Varying a nanobody against an antibiotic biosynthesis monooxygenase

The target is an antibiotic biosynthesis monooxygenase from Actinomycetes, possibly a single domain of it: MPVNVEHALLTVADGQSEKFEEAFKAAQEVIVKADGCLFVDLLRQTGSRTSYLLIVAWASHSAATEGFRSSEFFAQWNELLTPYYSTTPDHIYFDLLSHFPPDA

The starting binder is a nanobody (VHH): QVQLQESGGGLVQPGGSLRLSCAASGFTISNYSMRWYRQAPGEEREFVAFIISDGSYTNYADSVKGRFTISRDNGKNTLYLQMNSLKPEDTAVYFCVAFRRFRLPSWGQGTQVTVSS

Structure prediction before any mutation:
Amino acid sequence: MPVNVEHALLTVADGQSEKFEEAFKAAQEVIVKADGCLFVDLLRQTGSRTSYLLIVAWASHSAATEGFRSSEFFAQWNELLTPYYSTTPDHIYFDLLSHFPPDA
Amino acid sequence: QVQLQESGGGLVQPGGSLRLSCAASGFTISNYSMRWYRQAPGEEREFVAFIISDGSYTNYADSVKGRFTISRDNGKNTLYLQMNSLKPEDTAVYFCVAFRRFRLPSWGQGTQVTVSS
């Protein structure tokens, strides 16, 4: 089964971005412990104060949607981050088809 | 053939120590992050410890922090877990796992650790 990649566009409340970014440093150490989590990236949209892209790679789609979502790590993740969101993020999942160039 | 093989498990009294090893064959672990997981009977698999490829970052489950130490020797292609101050709650099959950013993880076969008086 292919690696599954989660994208979520996060919009943070005006004036809360610095606190959100600090909270994310704690949250990334929580989610990386979830079974099947391969990596976590947080990107800020260039030129934006409040728009972010979350990228998480999973060993499988069910690791994200069933495993993580039912875990104590999901509760901790939400407790840390959801106070900062101005809207509910949409989560979109992709099957990895190609990664180039190959890892060394 | 890509394989990870754990060893070093066994029966130990509470308060004791064990050192687990995970030997890789068919690939080199130098470009992989490595993790230990454990699973007790009737329980879901639980994260224990994480170490990145060059060893500069480690992370531990709260239940083992301060008692367990993950380490790696890339020259020997081997991952280690030093387990001190063992408790009955640490009883489980322990698995090593190799991770790479866009690759499915490779799992070991597991080694039994039993902490009992």

The site on the target includes helical residues E29, V32 and K33, strand residues L38, F39 and D41, and loop residues such as M1, D35, A59, L96, H99, D103 and A104. Numbering runs sequentially along each chain and follows no antibody scheme. All structures and outcomes here are computed predictions about the interface, and none is measured. Each variant is built on and compared with the incumbent, the best design so far. At first that is the starting nanobody, which has no reliable modelled position on the target.

Swap in L104Q, in CDR3, and the nanobody ends up a stronger predicted binder. Glutamine hydrogen-bonds to the backbone of the target's M1 and A59 and rests against A59. Leucine's side chain cannot form such bonds, so the amide plausibly helps anchor the loop. This variant becomes the incumbent.

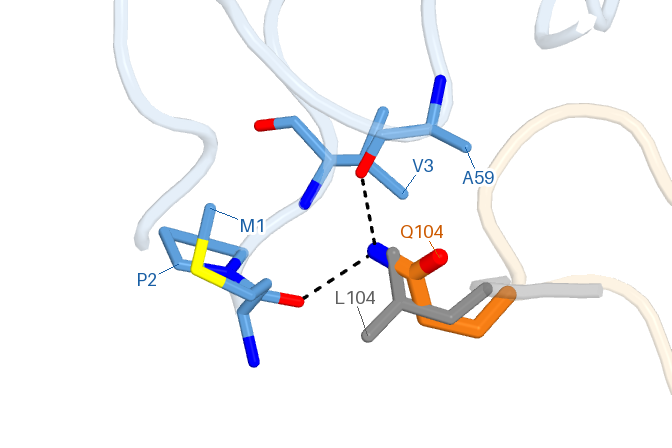
L104Q beside target M1, P2, V3 and A59, with the old side chain gray, the new one orange and the target's residues blue. Dashes in these pictures mark polar contacts in a single prediction; the text follows the consensus of the predictions, so the two can differ.

Here's the takeaway for N31P, Y57L and R100H together: predicted binding deteriorates sharply. In the incumbent, N31 of CDR1 grazes the target's A104, Y57 of CDR2 lies against its E29, and R100 of CDR3 forms a salt bridge with its D103. The variant has no dependable pose. Proline restricts the backbone and histidine is usually uncharged, but no single mutation can be blamed. All three are dropped.

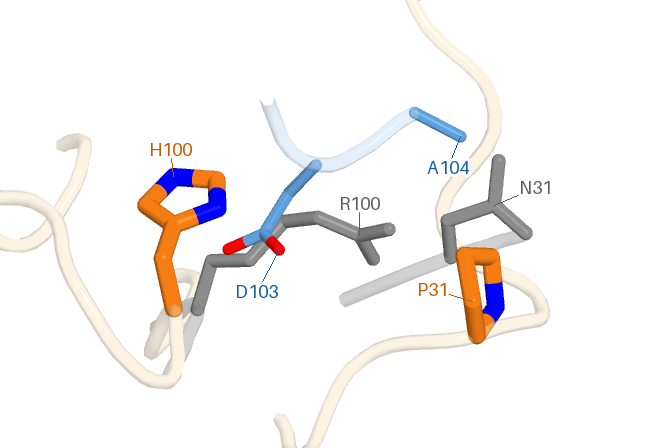
R100H and N31P, with target D103 and A104.

N31T alone leaves the nanobody about as good a binder in the prediction. The asparagine only brushes the target's A104, and threonine makes no lasting contact, so this CDR1 side chain probably contributes little. The incumbent keeps N31.

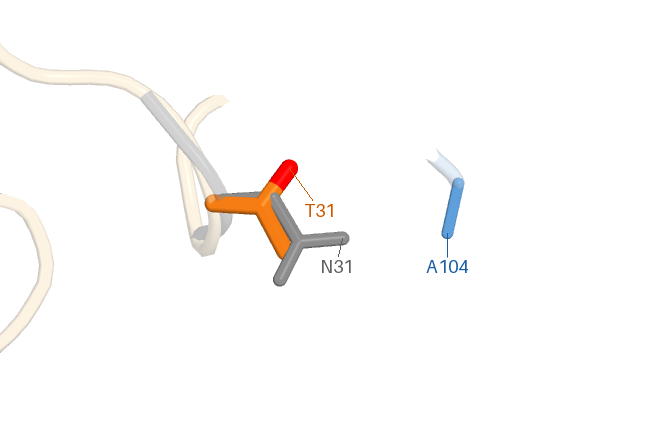
N31T near target A104.

For R101Y, in CDR3, predicted binding to the target is much lower. Arginine lies against the target's F39 and forms a salt bridge with D41, a useful pairing of a long side chain with a charged tip. Tyrosine could offer a ring to F39 but has no charge for D41, which may be why the variant finds no convincing pose. R101 stays.

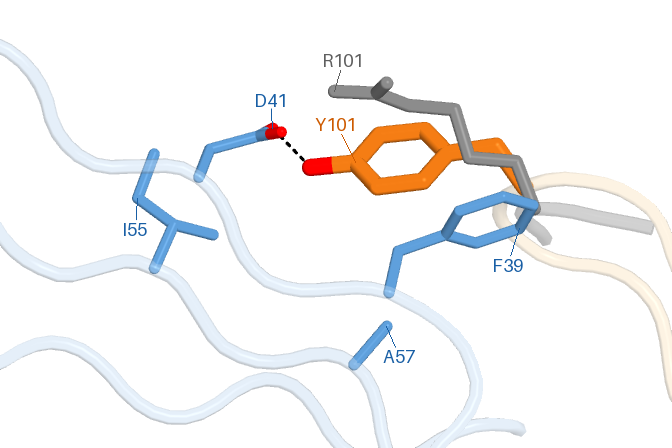
R101Y among target F39, D41, I55 and A57.

Swap in F102I and the nanobody ends up a far weaker predicted binder. This CDR3 phenylalanine nestles against the target's F39, L96 and H99, and with isoleucine the complex can no longer be placed reliably. Both residues are hydrophobic, so the patch seems to need the reach and flat face of a ring. The mutation is discarded.

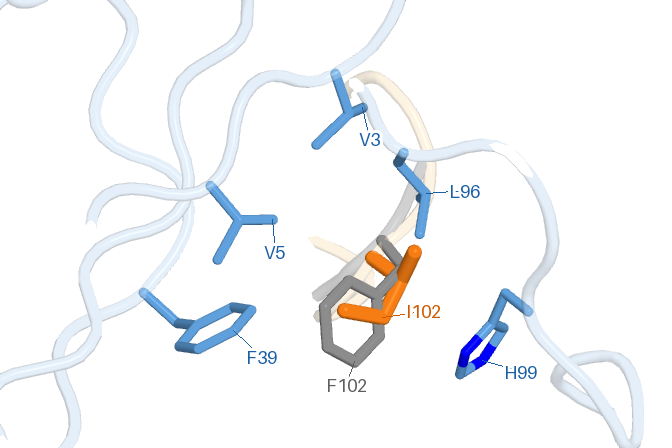
F102I with target V3, V5, F39, L96 and H99.

Here's the takeaway for F50Y, N59W and R100W: modelled binding deteriorates greatly. In the incumbent's CDR2, F50 touches the target's V32 and N59 hydrogen-bonds to the backbone of its E29, while R100 in CDR3 pairs with its D103. The variant lacks a trustworthy pose. Every mutation adds bulk, so crowding is possible, though their effects cannot be separated. The incumbent stands.

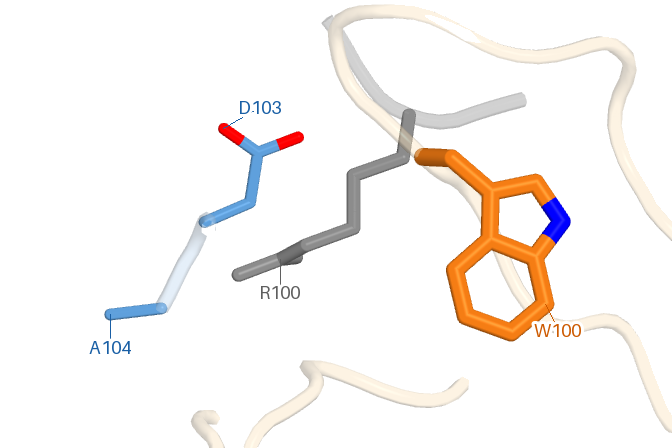
R100W beside target D103 and A104.

Y57N leaves the nanobody a weaker predicted binder. The CDR2 tyrosine leans on E29 in the target's helix, and with asparagine the pose becomes uncertain. The shorter side chain presumably cannot cover the same surface, so Y57 is retained.

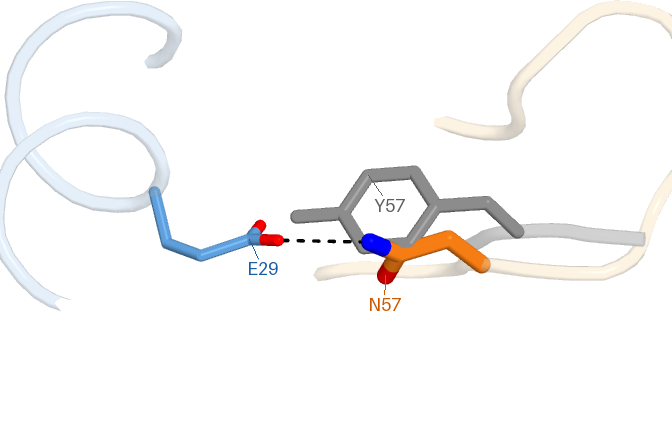
Y57N next to target E29.

For P105S, computed binding to the target is far lower. The CDR3 proline sits against the target's L38, and the serine variant has no well-defined placement. Serine gives up both a nonpolar ring and a constraint on the loop's backbone, and either loss could matter. Proline remains.

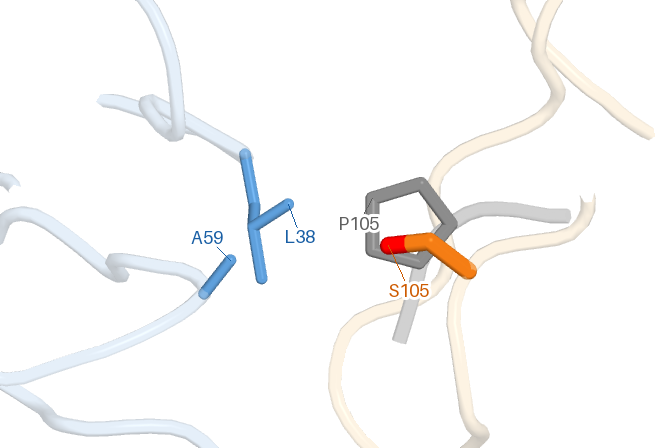
P105S laid onto the earlier design's pose, with target L38 and A59.

Swap in N59D, F99V and F102Y and the nanobody ends up a much stronger predicted binder. In CDR2, position 59 trades its hydrogen bond to the backbone of the target's E29 for a salt bridge with K33, although the new negative charge lies close to that of E29. In CDR3, valine keeps phenylalanine's contact with the target's L38, and Y102 keeps a ring against its F39, L96 and H99. The nanobody's framework Y37 also gains a hydrogen bond to the backbone of target K33. The credit cannot be divided, and all three mutations enter the new incumbent.

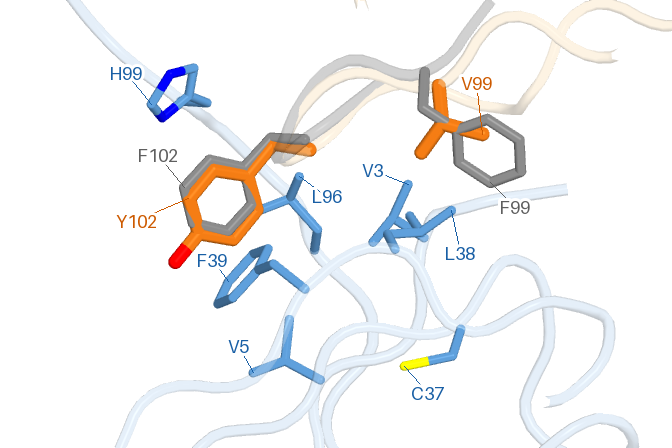
F102Y and F99V, with target residues including L38, F39, L96 and H99.

Here's the takeaway for R100Y: predicted binding holds roughly steady. Tyrosine still touches the target's D103 but loses arginine's salt bridge there and its hydrogen bond to the backbone of A104. The nanobody's neighbouring R101 leaves target F39 and D41 to pair with D103 instead, and its Y102 picks up target A57. This rearrangement may offset the loss, showing that a salt bridge in a model need not be indispensable. With no clear gain, the incumbent keeps R100.

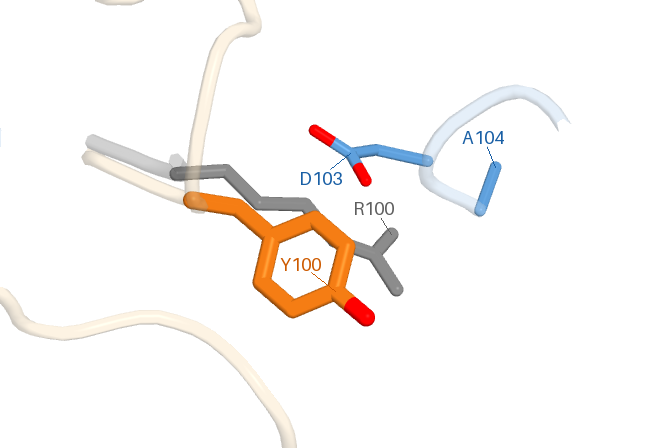
R100Y with target D103 and A104.

The combination of M34S, D59N and V99F leaves the nanobody a far weaker binder in the model, with no settled pose. Two of these mutations restore starting residues, removing the charge that pairs with the target's K33 and returning a large ring to the position facing its L38. M34 in CDR1 has no regular target contact, but serine there might disturb the nanobody's own core. The cause is unresolved, and none is kept.

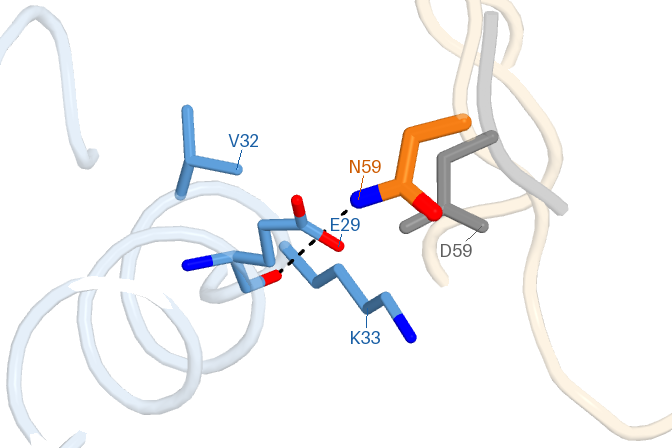
D59N beside target E29, V32 and K33.

For V99Y, predicted binding to the target is much lower. Valine simply rests on the target's L38, whereas tyrosine spreads across G36, C37 and L38 and hydrogen-bonds to D35 and the backbone of G36. Meanwhile the nanobody's framework R45 loses its salt bridge to target D35, and its R100 loses hold of target D103. The larger side chain appears to win local contacts by unsettling the wider interface. V99 stays.

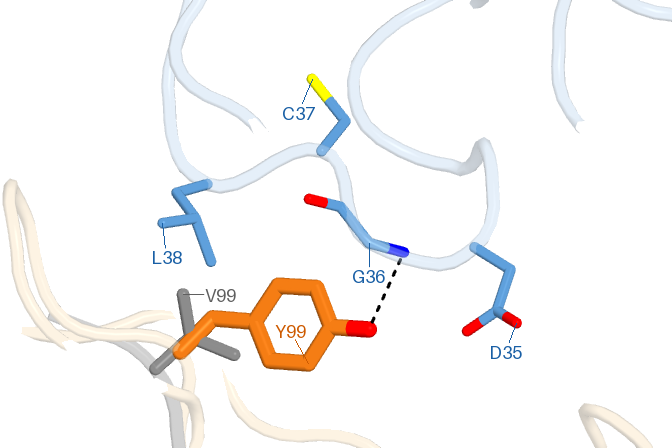
V99Y with target D35, G36, C37 and L38.

Swap in V99N and the nanobody ends up a far weaker predicted binder. Asparagine is close to valine in size but polar, and it only skims the target's C37 and L38. Together with the tyrosine result, this suggests that position 99 suits a side chain that is both compact and hydrophobic. Valine is kept.

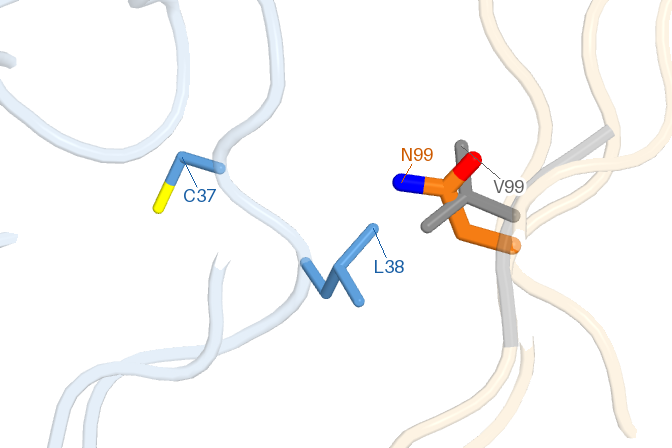
V99N near target C37 and L38.

Here's the takeaway for D59L: predicted binding improves. Aspartate forms a salt bridge with the target's K33 but sits near the like charge of E29. Leucine gives up the bridge and lies against both residues, while the nanobody's Y57 stops leaning on E29. Glutamate and lysine have nonpolar stems beneath their charged tips, and covering those without repulsion is probably the better bargain. The L59 variant becomes the incumbent.

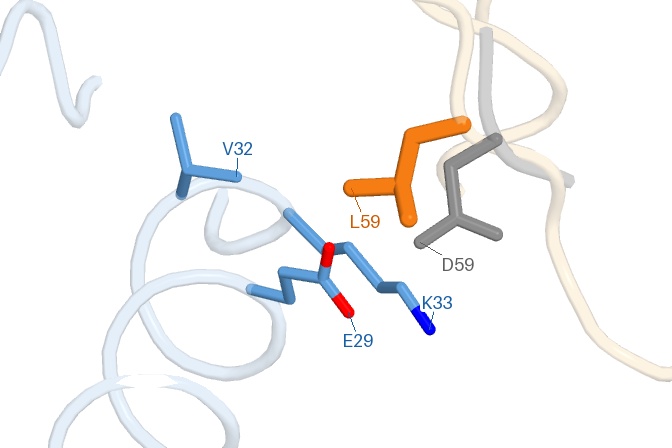
D59L with target E29, V32 and K33.

The set I29L, Y32R and L59D leaves the nanobody a much weaker predicted binder. In CDR1, position 29 has no stable target contact with either residue, and the new R32 merely grazes the target's A104. D59 restores both the salt bridge with target K33 and the repulsion with E29. The nanobody's F50 and Y57 regain contact with target V32 and E29 respectively, but its R35 loses a hydrogen bond to the backbone of target L38. Undoing D59L likely accounts for part of the drop, and the contacts do not clearly explain the rest. The incumbent is unchanged.

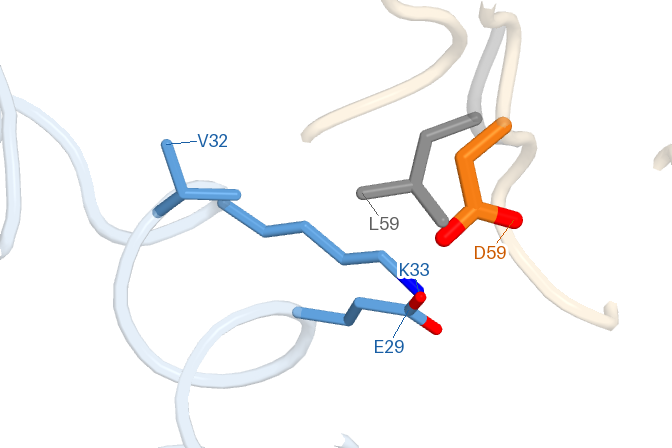
L59D beside target E29, V32 and K33.

For R35S, L59Y and Y102R together, predicted binding to the target is far lower, and no credible pose emerges. R35 in CDR1 hydrogen-bonds to the backbone of the target's V32, C37 and L38, which serine is probably too short to reach. Tyrosine at 59 adds bulk against target E29 and K33, and arginine at 102 replaces the ring on target F39, L96 and H99 with a flexible, charged chain. Any of these could be costly, and all are rejected.

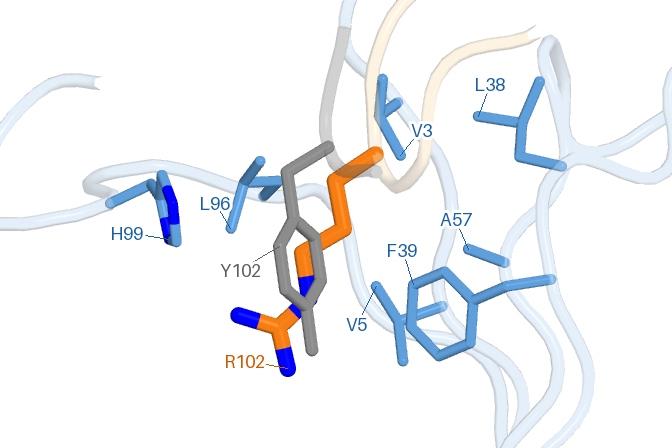
Y102R laid onto the earlier design's pose, with target residues including F39, L96 and H99.

The best design overall carries N59L, F99V, F102Y and L104Q. It is predicted to bind far better than the start, with moderate confidence in the modelled interface.

Its sequence is: QVQLQESGGGLVQPGGSLRLSCAASGFTISNYSMRWYRQAPGEEREFVAFIISDGSYTLYADSVKGRFTISRDNGKNTLYLQMNSLKPEDTAVYFCVAVRRYRQPSWGQGTQVTVSS

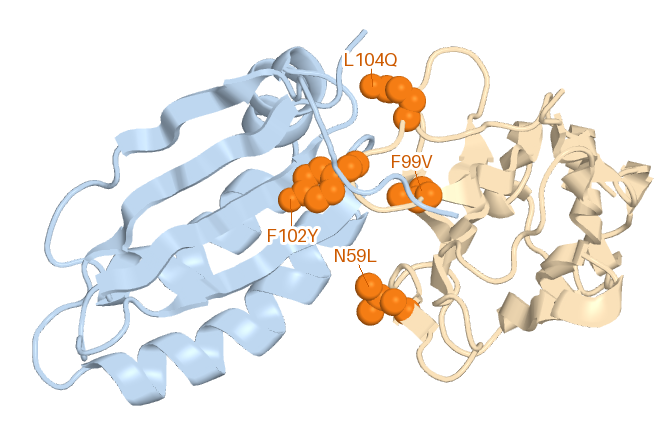
The whole final complex, with the target pale blue, the binder pale orange and the side chains that differ from the start as orange spheres.

Against this target, the predictions favor a closely fitted CDR3. That means compact, hydrophobic valine at 99 and proline at 105 against the target's L38, arginine at 101 for its F39 and D41, an aromatic ring at 102 for its F39, L96 and H99, and glutamine at 104 for the backbone of its M1 and A59. Position 100, facing target D103, accepts arginine or tyrosine.

Along the target's helix, they favor leucine over aspartate at nanobody position 59, between target E29 and K33, and tyrosine at 57, which hydrogen-bonds to E29 in the final model. The nanobody's R35 and Y37 bond to the target's backbone, while its R45 pairs with target D35 and its F47 rests on target K33, though none of these four is tested alone.

The predictions argue against bulk or polarity at nanobody position 99, losing the charge at 101, removing the rings at 57, 102 or 105, and placing a negative charge beside the target's E29, even when it buys a salt bridge.